Client: The target is a bacterial ADP-ribosylglycohydrolase: MSHVCPICAVVLEPMPRYPRYVCENCATRAVTAEGRPLVFGNEGLSGGFIAQYADTGEPYDSHACWIDGIPCHADEHRFGGIVIEVLA

The starting nanobody, numbered sequentially along its chain, is: EVQLVESGGGLVQPGGSLRLSCAASGGTDSYFAMGWFRQAPGKEREFVAAINLYNGNTAYADSVKGRFTISADNSKNTAYLQMNSLKPEDTAVYYCAKIYLDDDYDWGQGTLVTVSS

Here is the predicted structure of the unmutated complex.
């Protein structure tokens, strides 16, 4: 069965662990509540979660983000990388 | 129980047009999108188009891009699929769907579209 991106409606492969995940293109548009762009990544060798303001590189100490005004949660994917899901 | 009522199917010649409608009942339901899927004989149900009801974003299967247009009227809980430049390979039963977060779906009964000379 298909997964539909909850932001842009594009069809994607389902991820049962992350049923509300957004597509890669929408993930690149994540911003803070104030509209500042964010980037996410993994920490060092053991994985982990890092968020930074894209314009300054400063740490963003939160998992919360917004895409097209829709509140989302960014976190580490089980197999590495980052997944962003809309909040239920 | 949610009901979806599709209409607008029929027989059309290649190159023709049809407009499908899908009216959803029960206006307090928490779906985020409506979409169209289709199933040709002997094939699995495939995605055609979807529209996000919050922001109006649309997406289409590659096979229909440029020919089909999805739209919605939220005041009527209705989605539309305008199908232009129809081809024989578009022949299928077309199903409307309510699309929920967590990959849950409610389906209509389907409307047959036949594209033949």
């Amino acid at each position: 069965m298909s997964h539909v991106c909850p932001i842009c409606a594009v069809v994607l492969e389902p991820m049962p662990r992350y049923p509300r995940y957004v597509c890669e293109n929408c993930a690149t548009r994540a911003v803070t509540a104030e509209g500042r762009p964010l980037v996410f990544g993994n920490e060092g060798l053991s994985g982990g979660f890092i968020a930074q303001y894209a314009d300054t590189g400063e740490p963003y100490d939160s998992h919360a983000c917004w895409i097209d005004g829709i509140p989302c949660h960014a976190d580490e994917h089980r197999f590495g990388g980052i997944v962003i899901e809309v909040l239920a | 129980e949610v009901q979806l009522v599709e209409s607008g199917g029929g027989l059309v010649q290649p190159g023709g047009s049809l407009r499908l409608s899908c009216a959803a009942s029960g206006g307090t339901d928490s779906y985020f999108a409506m979409g169209w899927f289709r199933q040709a004989p002997g094939k699995e149900r495939e995605f055609v188009a979807a529209i996000n009801l919050y922001n109006g974003n649309t997406a289409y299967a590659d096979s229909v891009k440029g020919r089909f247009t999805i739209s919605a009227d939220n005041s009527k809980n209705t989605a539309y699929l305008q199908m232009n430049s129809l081809k024989p390979e578009d022949t299928a039963v077309y199903y409307c769907a309510k699309i929920y977060l967590d990959d849950d779906y409610d389906w209509g009964q389907g409307t047959l579209v036949t594209v033949s000379s």

Consultant: All structures and binding effects here come from prediction, not laboratory measurement.

Client: Would the Ala50Ile and Asp103Thr variant hurt the binder's grip?

Consultant: Yes, predicted binding weakens sharply, with no reliable pose. Ala50 in CDR2 grazes the target's Ala9, and Asp103 in CDR3 hydrogen-bonds to its His3. Isoleucine may crowd the former, or threonine may miss the latter. The starting design remains the reference.

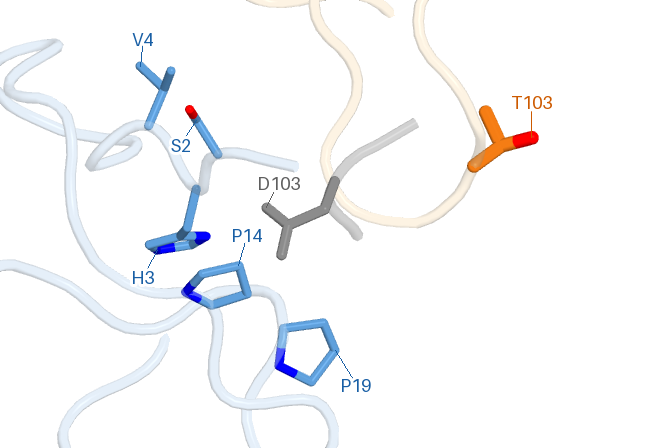
Asp103Thr overlaid on the reference pose near the target's His3 and Val4, with the old side chain gray, the new orange and the target blue. Each close-up shows one of several predicted models, with close polar atoms joined by dashes; the text counts only contacts that most of the models share.

Client: Describe how the Leu101Ile and Tyr105Trp variant binds compared with the reference.

Consultant: It is predicted to bind more weakly. In CDR3, Ile101 keeps leucine's contacts with the target's Pro6, Arg20 and Val86. Trp105 rests against the target's Ser2 and Val4, but loses tyrosine's Met1 contact and hydrogen bond to the Ser2 backbone. The binder's Trp107 also leaves Met1, so the larger ring may be disruptive.

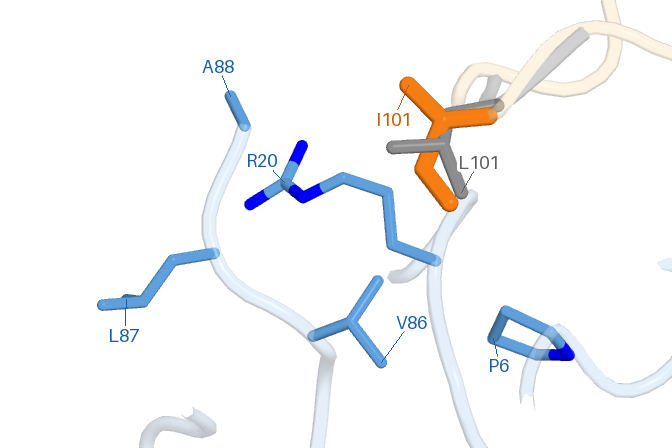
Leu101Ile beside the target's Pro6, Arg20 and Val86.

Client: Estimate whether Ala59Asp with Asp103Asn improves, impairs or maintains binding.

Consultant: It likely impairs binding severely, and no credible complex emerges. Ala59 in CDR2 lies against the target's Ala9 and Val10, a nonpolar patch where burying a charge could be costly. Asparagine could in principle keep the bond to the target's His3, so I suspect Asp59, though neither change is isolated.

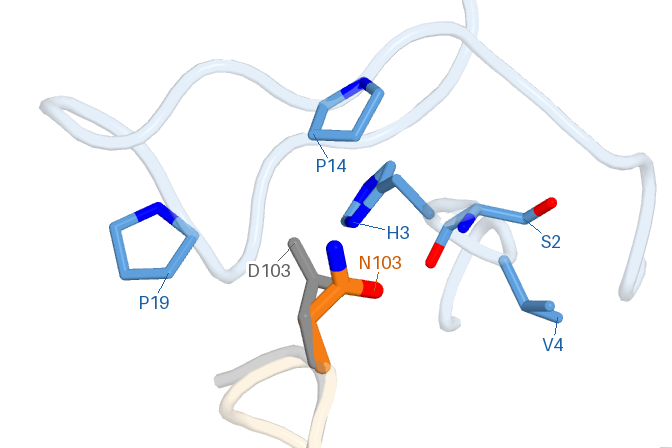
Asp103Asn overlaid on the reference pose near the target's His3 and Pro19.

Client: Explain what Asn52Ile, Asn57Tyr and Tyr105Asn do to binding.

Consultant: Together they impair predicted binding. In CDR2, Asn52 hydrogen-bonds to the target's backbone at Pro6 and Ile7, and Asn57 at Ile7. Those bonds vanish, Asn105 loses steady contact, and the binder's Asp102 loses its salt bridge to the target's Arg20. The gains apparently fall short: Ile52 touches the target's Ala9, Tyr57 bonds to its Asp68, and Tyr54 reaches its Pro6 and Ile70.

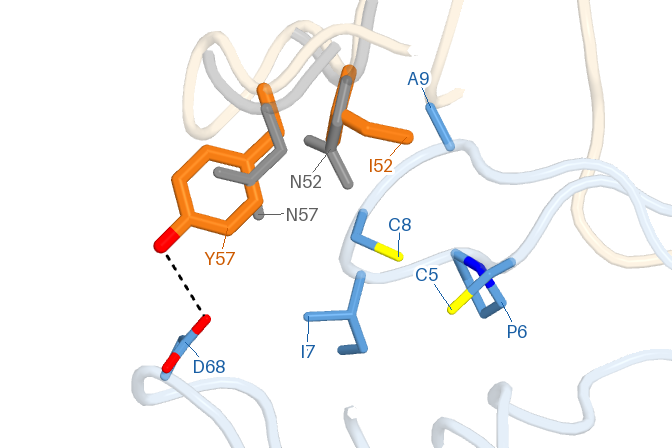
Asn57Tyr and Asn52Ile near the target's Ile7, Ala9 and Asp68.

Client: Would you expect Asp102Gly with Asp103Arg to help the binder engage?

Consultant: No, it should hinder engagement badly, and the pose becomes uncertain. Glycine cannot reproduce Asp102's salt bridge to the target's Arg20, while arginine puts a long, positive side chain where Asp103 meets the target's His3. Either could be responsible.

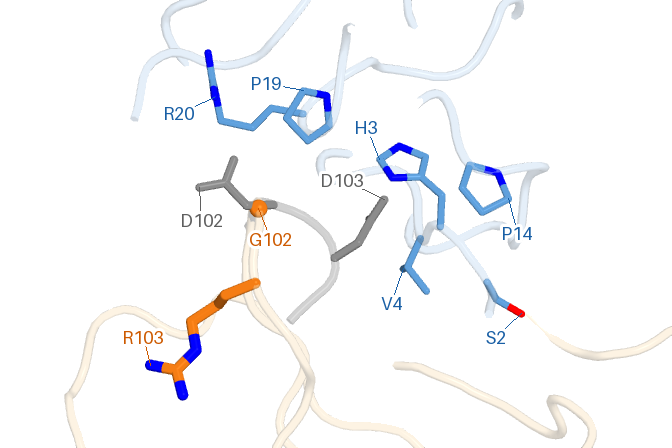
Asp103Arg and Asp102Gly overlaid on the reference pose near the target's His3 and Arg20.

Client: Would the Ser30Asp, Tyr31Phe and Asn57Lys variant hurt the grip?

Consultant: Yes, predicted binding is far weaker. CDR1 positions 30 and 31 make no lasting contact before or after. Lys57 trades the bond to the target's Ile7 backbone for a salt bridge with its Asp68, but approaches its positive Arg29. That mixed exchange does not clearly explain so large a drop.

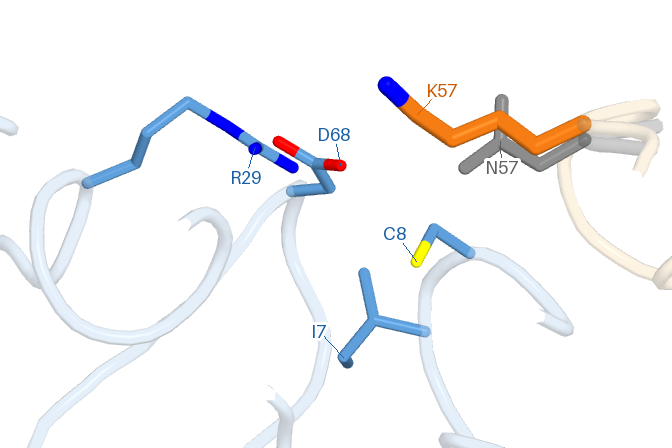
Asn57Lys near the target's Ile7, Arg29 and Asp68.

Client: Describe how the Tyr31Phe, Leu53Thr and Asn57Arg variant compares.

Consultant: It is predicted to bind more tightly, and becomes the reference. Neither Phe31 nor Thr53 in CDR2 touches the target steadily. Arg57 gives up the Ile7 bond, stays against the target's Cys8 and forms a salt bridge with its Asp68, despite nearby Arg29. Lysine has the same partners, so contacts alone don't explain the difference. Arginine's broader charged group may fit better, or positions 30 and 53 may matter indirectly.

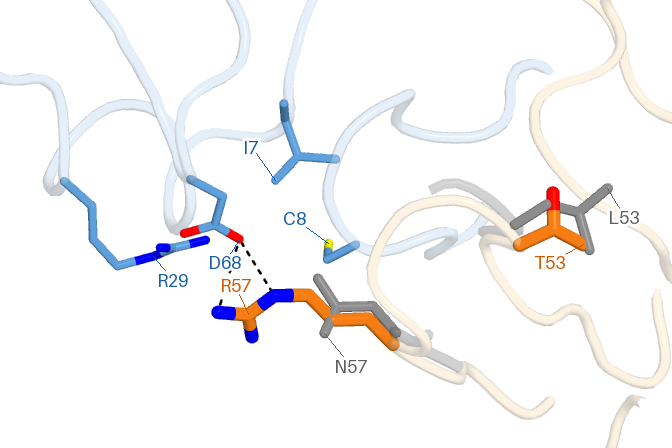
Asn57Arg and Leu53Thr, with the target's Cys8, Arg29 and Asp68.

Client: Estimate what Leu101Met does to binding.

Consultant: It likely impairs binding greatly. Methionine keeps the target's Pro6 and Arg20 but loses its Val86, and the binder's Asp102 no longer nestles against Arg20. In this setting, the flexible chain seems to fill the site less well than branched leucine.

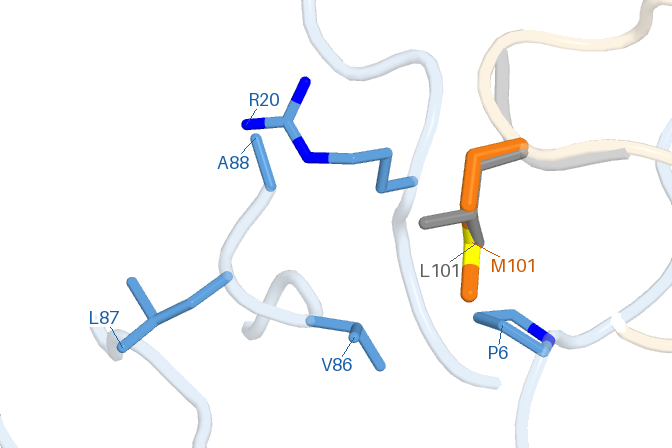
Leu101Met near the target's Pro6, Arg20 and Val86.

Client: Explain the effect of Arg57Trp, Leu101Asn and Asp102Tyr.

Consultant: They severely impair predicted binding, leaving no trustworthy pose. The binder gives up the charges that pair with the target's Asp68 and Arg20, and puts a small polar group beside its Pro6 and Val86. These costs cannot be separated.

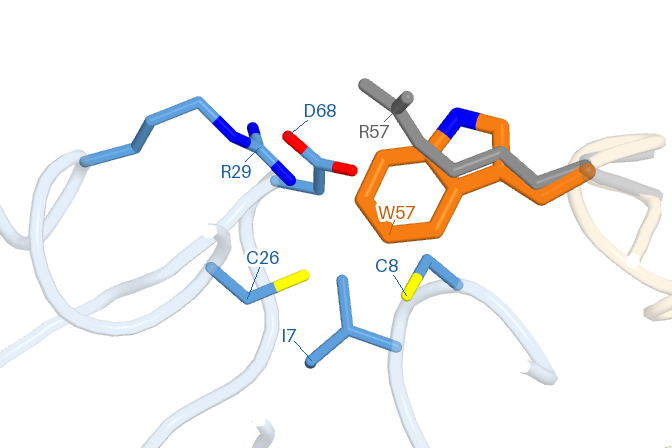
Arg57Trp overlaid on the reference pose near the target's Cys8, Arg29 and Asp68.

Client: Would you expect Phe32Asn to help?

Consultant: No, it should greatly hinder engagement, with the binder finding no dependable position. Phe32 in CDR1 covers the target's Val4, Cys5 and Pro6. Asparagine is smaller and polar, so it probably leaves that hydrophobic stretch poorly covered.

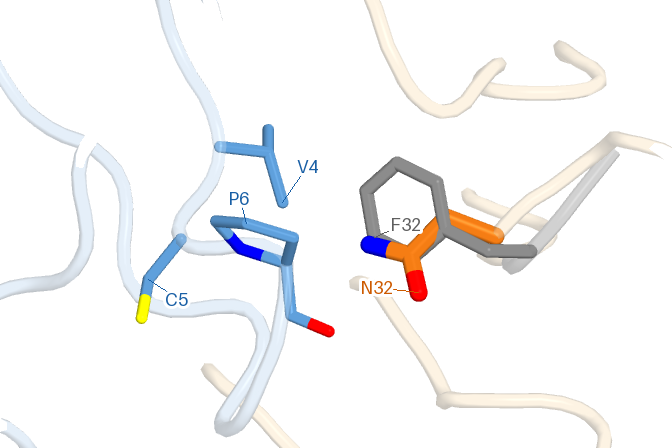
Phe32Asn overlaid on the reference pose beside the target's Val4, Cys5 and Pro6.

Client: Would Ala33Ile with Asp103Asn hurt the grip?

Consultant: No, the predicted grip improves, making this the reference. In CDR1, Ile33 reaches the target's Pro6 and Ala9, which alanine does not, while the binder's Phe32 withdraws. Asn103 keeps the target's His3 and adds hydrogen bonds to its backbone at Val4 and Pro19. An amide can donate bonds that aspartate cannot, so both changes may contribute.

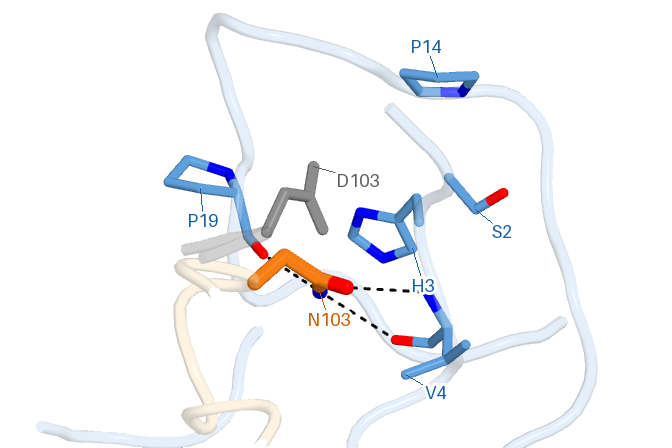
Asp103Asn among the target's His3, Val4 and Pro19.

Client: Describe how the Ile33Val, Asp102Lys and Tyr105Arg variant compares.

Consultant: It is predicted to bind far more weakly, without a settled pose. Valine has less reach toward the target's Pro6 and Ala9, lysine brings positive charge beside its Arg20, and arginine replaces the ring against its Met1. Repulsion is plausible, but any of these could matter.

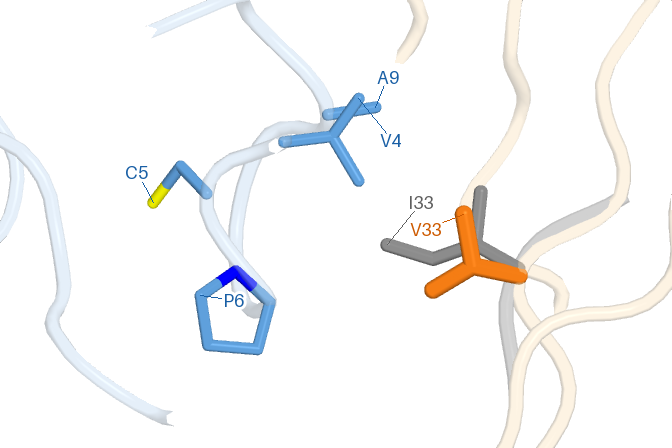
Ile33Val overlaid on the reference pose near the target's Pro6 and Ala9.

Client: Estimate the effect of Ile99Val, Leu101Gln and Tyr105Phe.

Consultant: They likely maintain binding, and the reference stays. Val99 in CDR3 still touches the target's Val4. Gln101 keeps its Val86 but not Pro6, and Phe105 lies against its Ser2 without the hydrogen bond or the Met1 contact. These losses cost surprisingly little, suggesting some tolerance here.

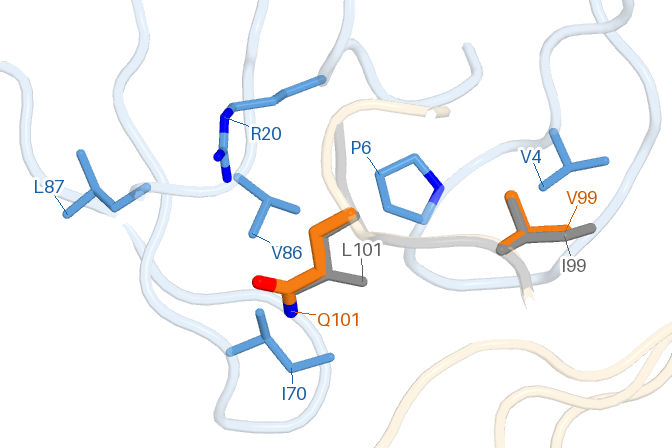
Leu101Gln and Ile99Val near the target's Val4, Pro6 and Val86.

Client: Explain what Leu101Met does on the present reference.

Consultant: It enhances predicted binding and is carried forward. Methionine now holds both Pro6 and Val86 of the target, as leucine does, and the binder's Phe31 gains the target's Pro71. Only Ile33 and Asn103 distinguish this from the earlier methionine variant, so they presumably alter the fit enough to reverse its effect.

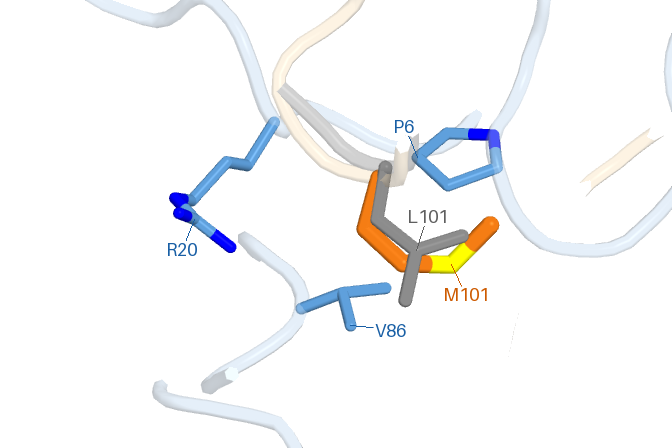
Leu101Met beside the target's Pro6, Arg20 and Val86.

Client: Would you expect Ile33Ala with Met101Leu to help?

Consultant: No, it should hinder engagement considerably. Ala33 loses the target's Pro6 and Ala9, and Leu101 only skims its partners. The binder's Phe32 returns to the target, but Phe31 and Tyr54 leave its Ile70, and Phe31 also leaves Pro71. Asn103 is still present, so it seems insufficient without these hydrophobic neighbors.

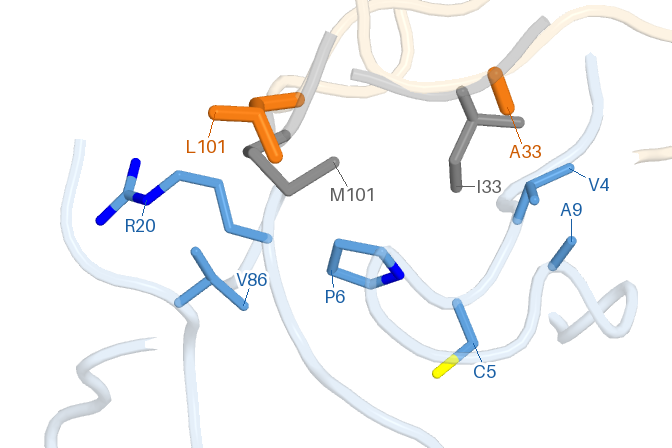
Met101Leu and Ile33Ala near the target's Pro6, Ala9 and Val86.

Client: Would the Arg57Lys, Met101Leu and Asn103Asp variant hurt the grip?

Consultant: Yes, predicted binding weakens sharply. Lys57 misses the target's Asp68 while staying near its Arg29. Leu101 swaps the target's Pro6 for Arg20, and Asp103 loses the backbone bonds to its Val4 and Pro19. The binder's Asp102 regains its salt bridge to Arg20, apparently too little to compensate.

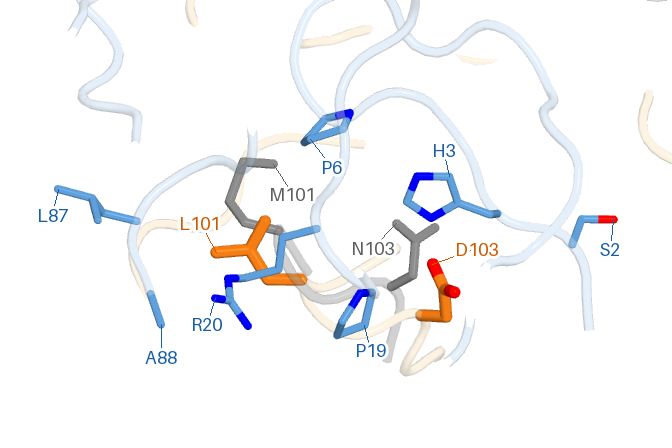
Asn103Asp and Met101Leu near the target's His3, Pro6, Pro19 and Arg20.

Client: Describe how the Arg57Trp variant compares.

Consultant: It is predicted to bind much more weakly. Tryptophan contacts the target's Cys8 and Arg29 and hydrogen-bonds to its Asp68, but the salt bridge is gone. The binder's Asn55 also stops resting against Asp68, and Phe31 leaves the target's Pro71. Arginine's charge and shape seem worth more than relief from Arg29 repulsion.

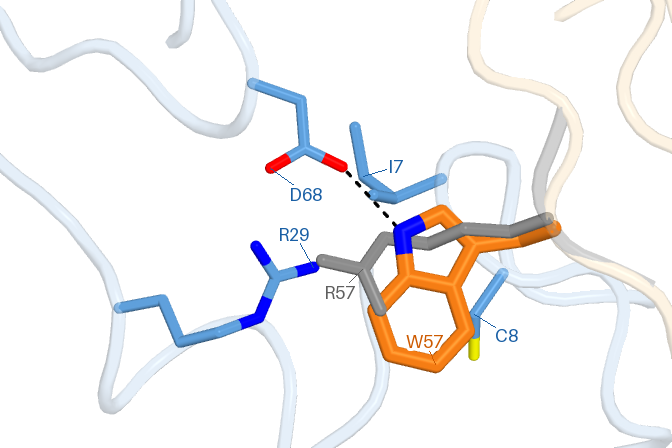
Arg57Trp near the target's Cys8, Arg29 and Asp68.

Client: Which design is best overall?

Consultant: The one carrying Tyr31Phe, Ala33Ile, Leu53Thr, Asn57Arg, Leu101Met and Asp103Asn. It has a confidently modelled interface and far better predicted binding than the start: EVQLVESGGGLVQPGGSLRLSCAASGGTDSFFIMGWFRQAPGKEREFVAAINTYNGRTAYADSVKGRFTISADNSKNTAYLQMNSLKPEDTAVYYCAKIYMDNDYDWGQGTLVTVSS

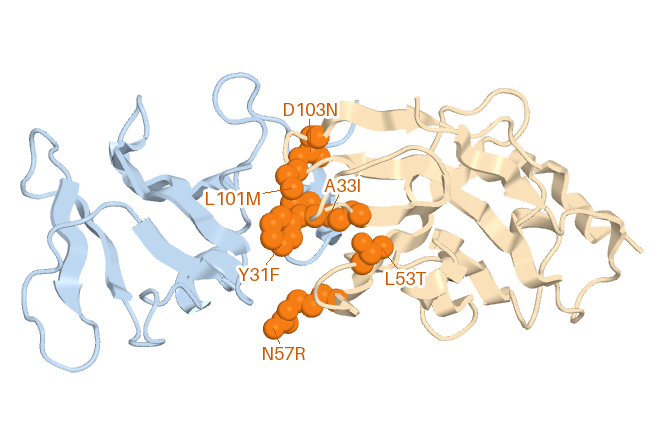
The final complex, with the target pale blue, the binder pale orange and the changed side chains as orange spheres.

Client: What does this target want from a binder?

Consultant: The predictions favor hydrophobic cover along the target's N-terminal stretch. Binder residues Ile33 and Met101 share the target's Pro6 and reach its Ala9 and Val86 respectively, with methionine favored only alongside Ile33 and Asn103. The binder's Ile99 covers Val4, Ala59 and framework Phe47 cover Ala9 through Val11, and Tyr105 and Trp107 meet Met1. Further along, its Phe31 and Tyr54 cover the target's Ile70 and Pro71 patch.

For polar contacts, they favor asparagines at binder positions 52, 55 and 103, which bond to the target's backbone, and arginine at 57 facing the target's Asp68.

The clearest things to avoid are tryptophan at 57 and, at least while 33 is alanine, asparagine at 32. Grouped changes also argue, less firmly, against lysine at 57, bulk at 50, charge at 59 and positive residues at 102 or 103. Judge each side chain with its neighbors, since the same change can lower predicted binding in one design and raise it in another.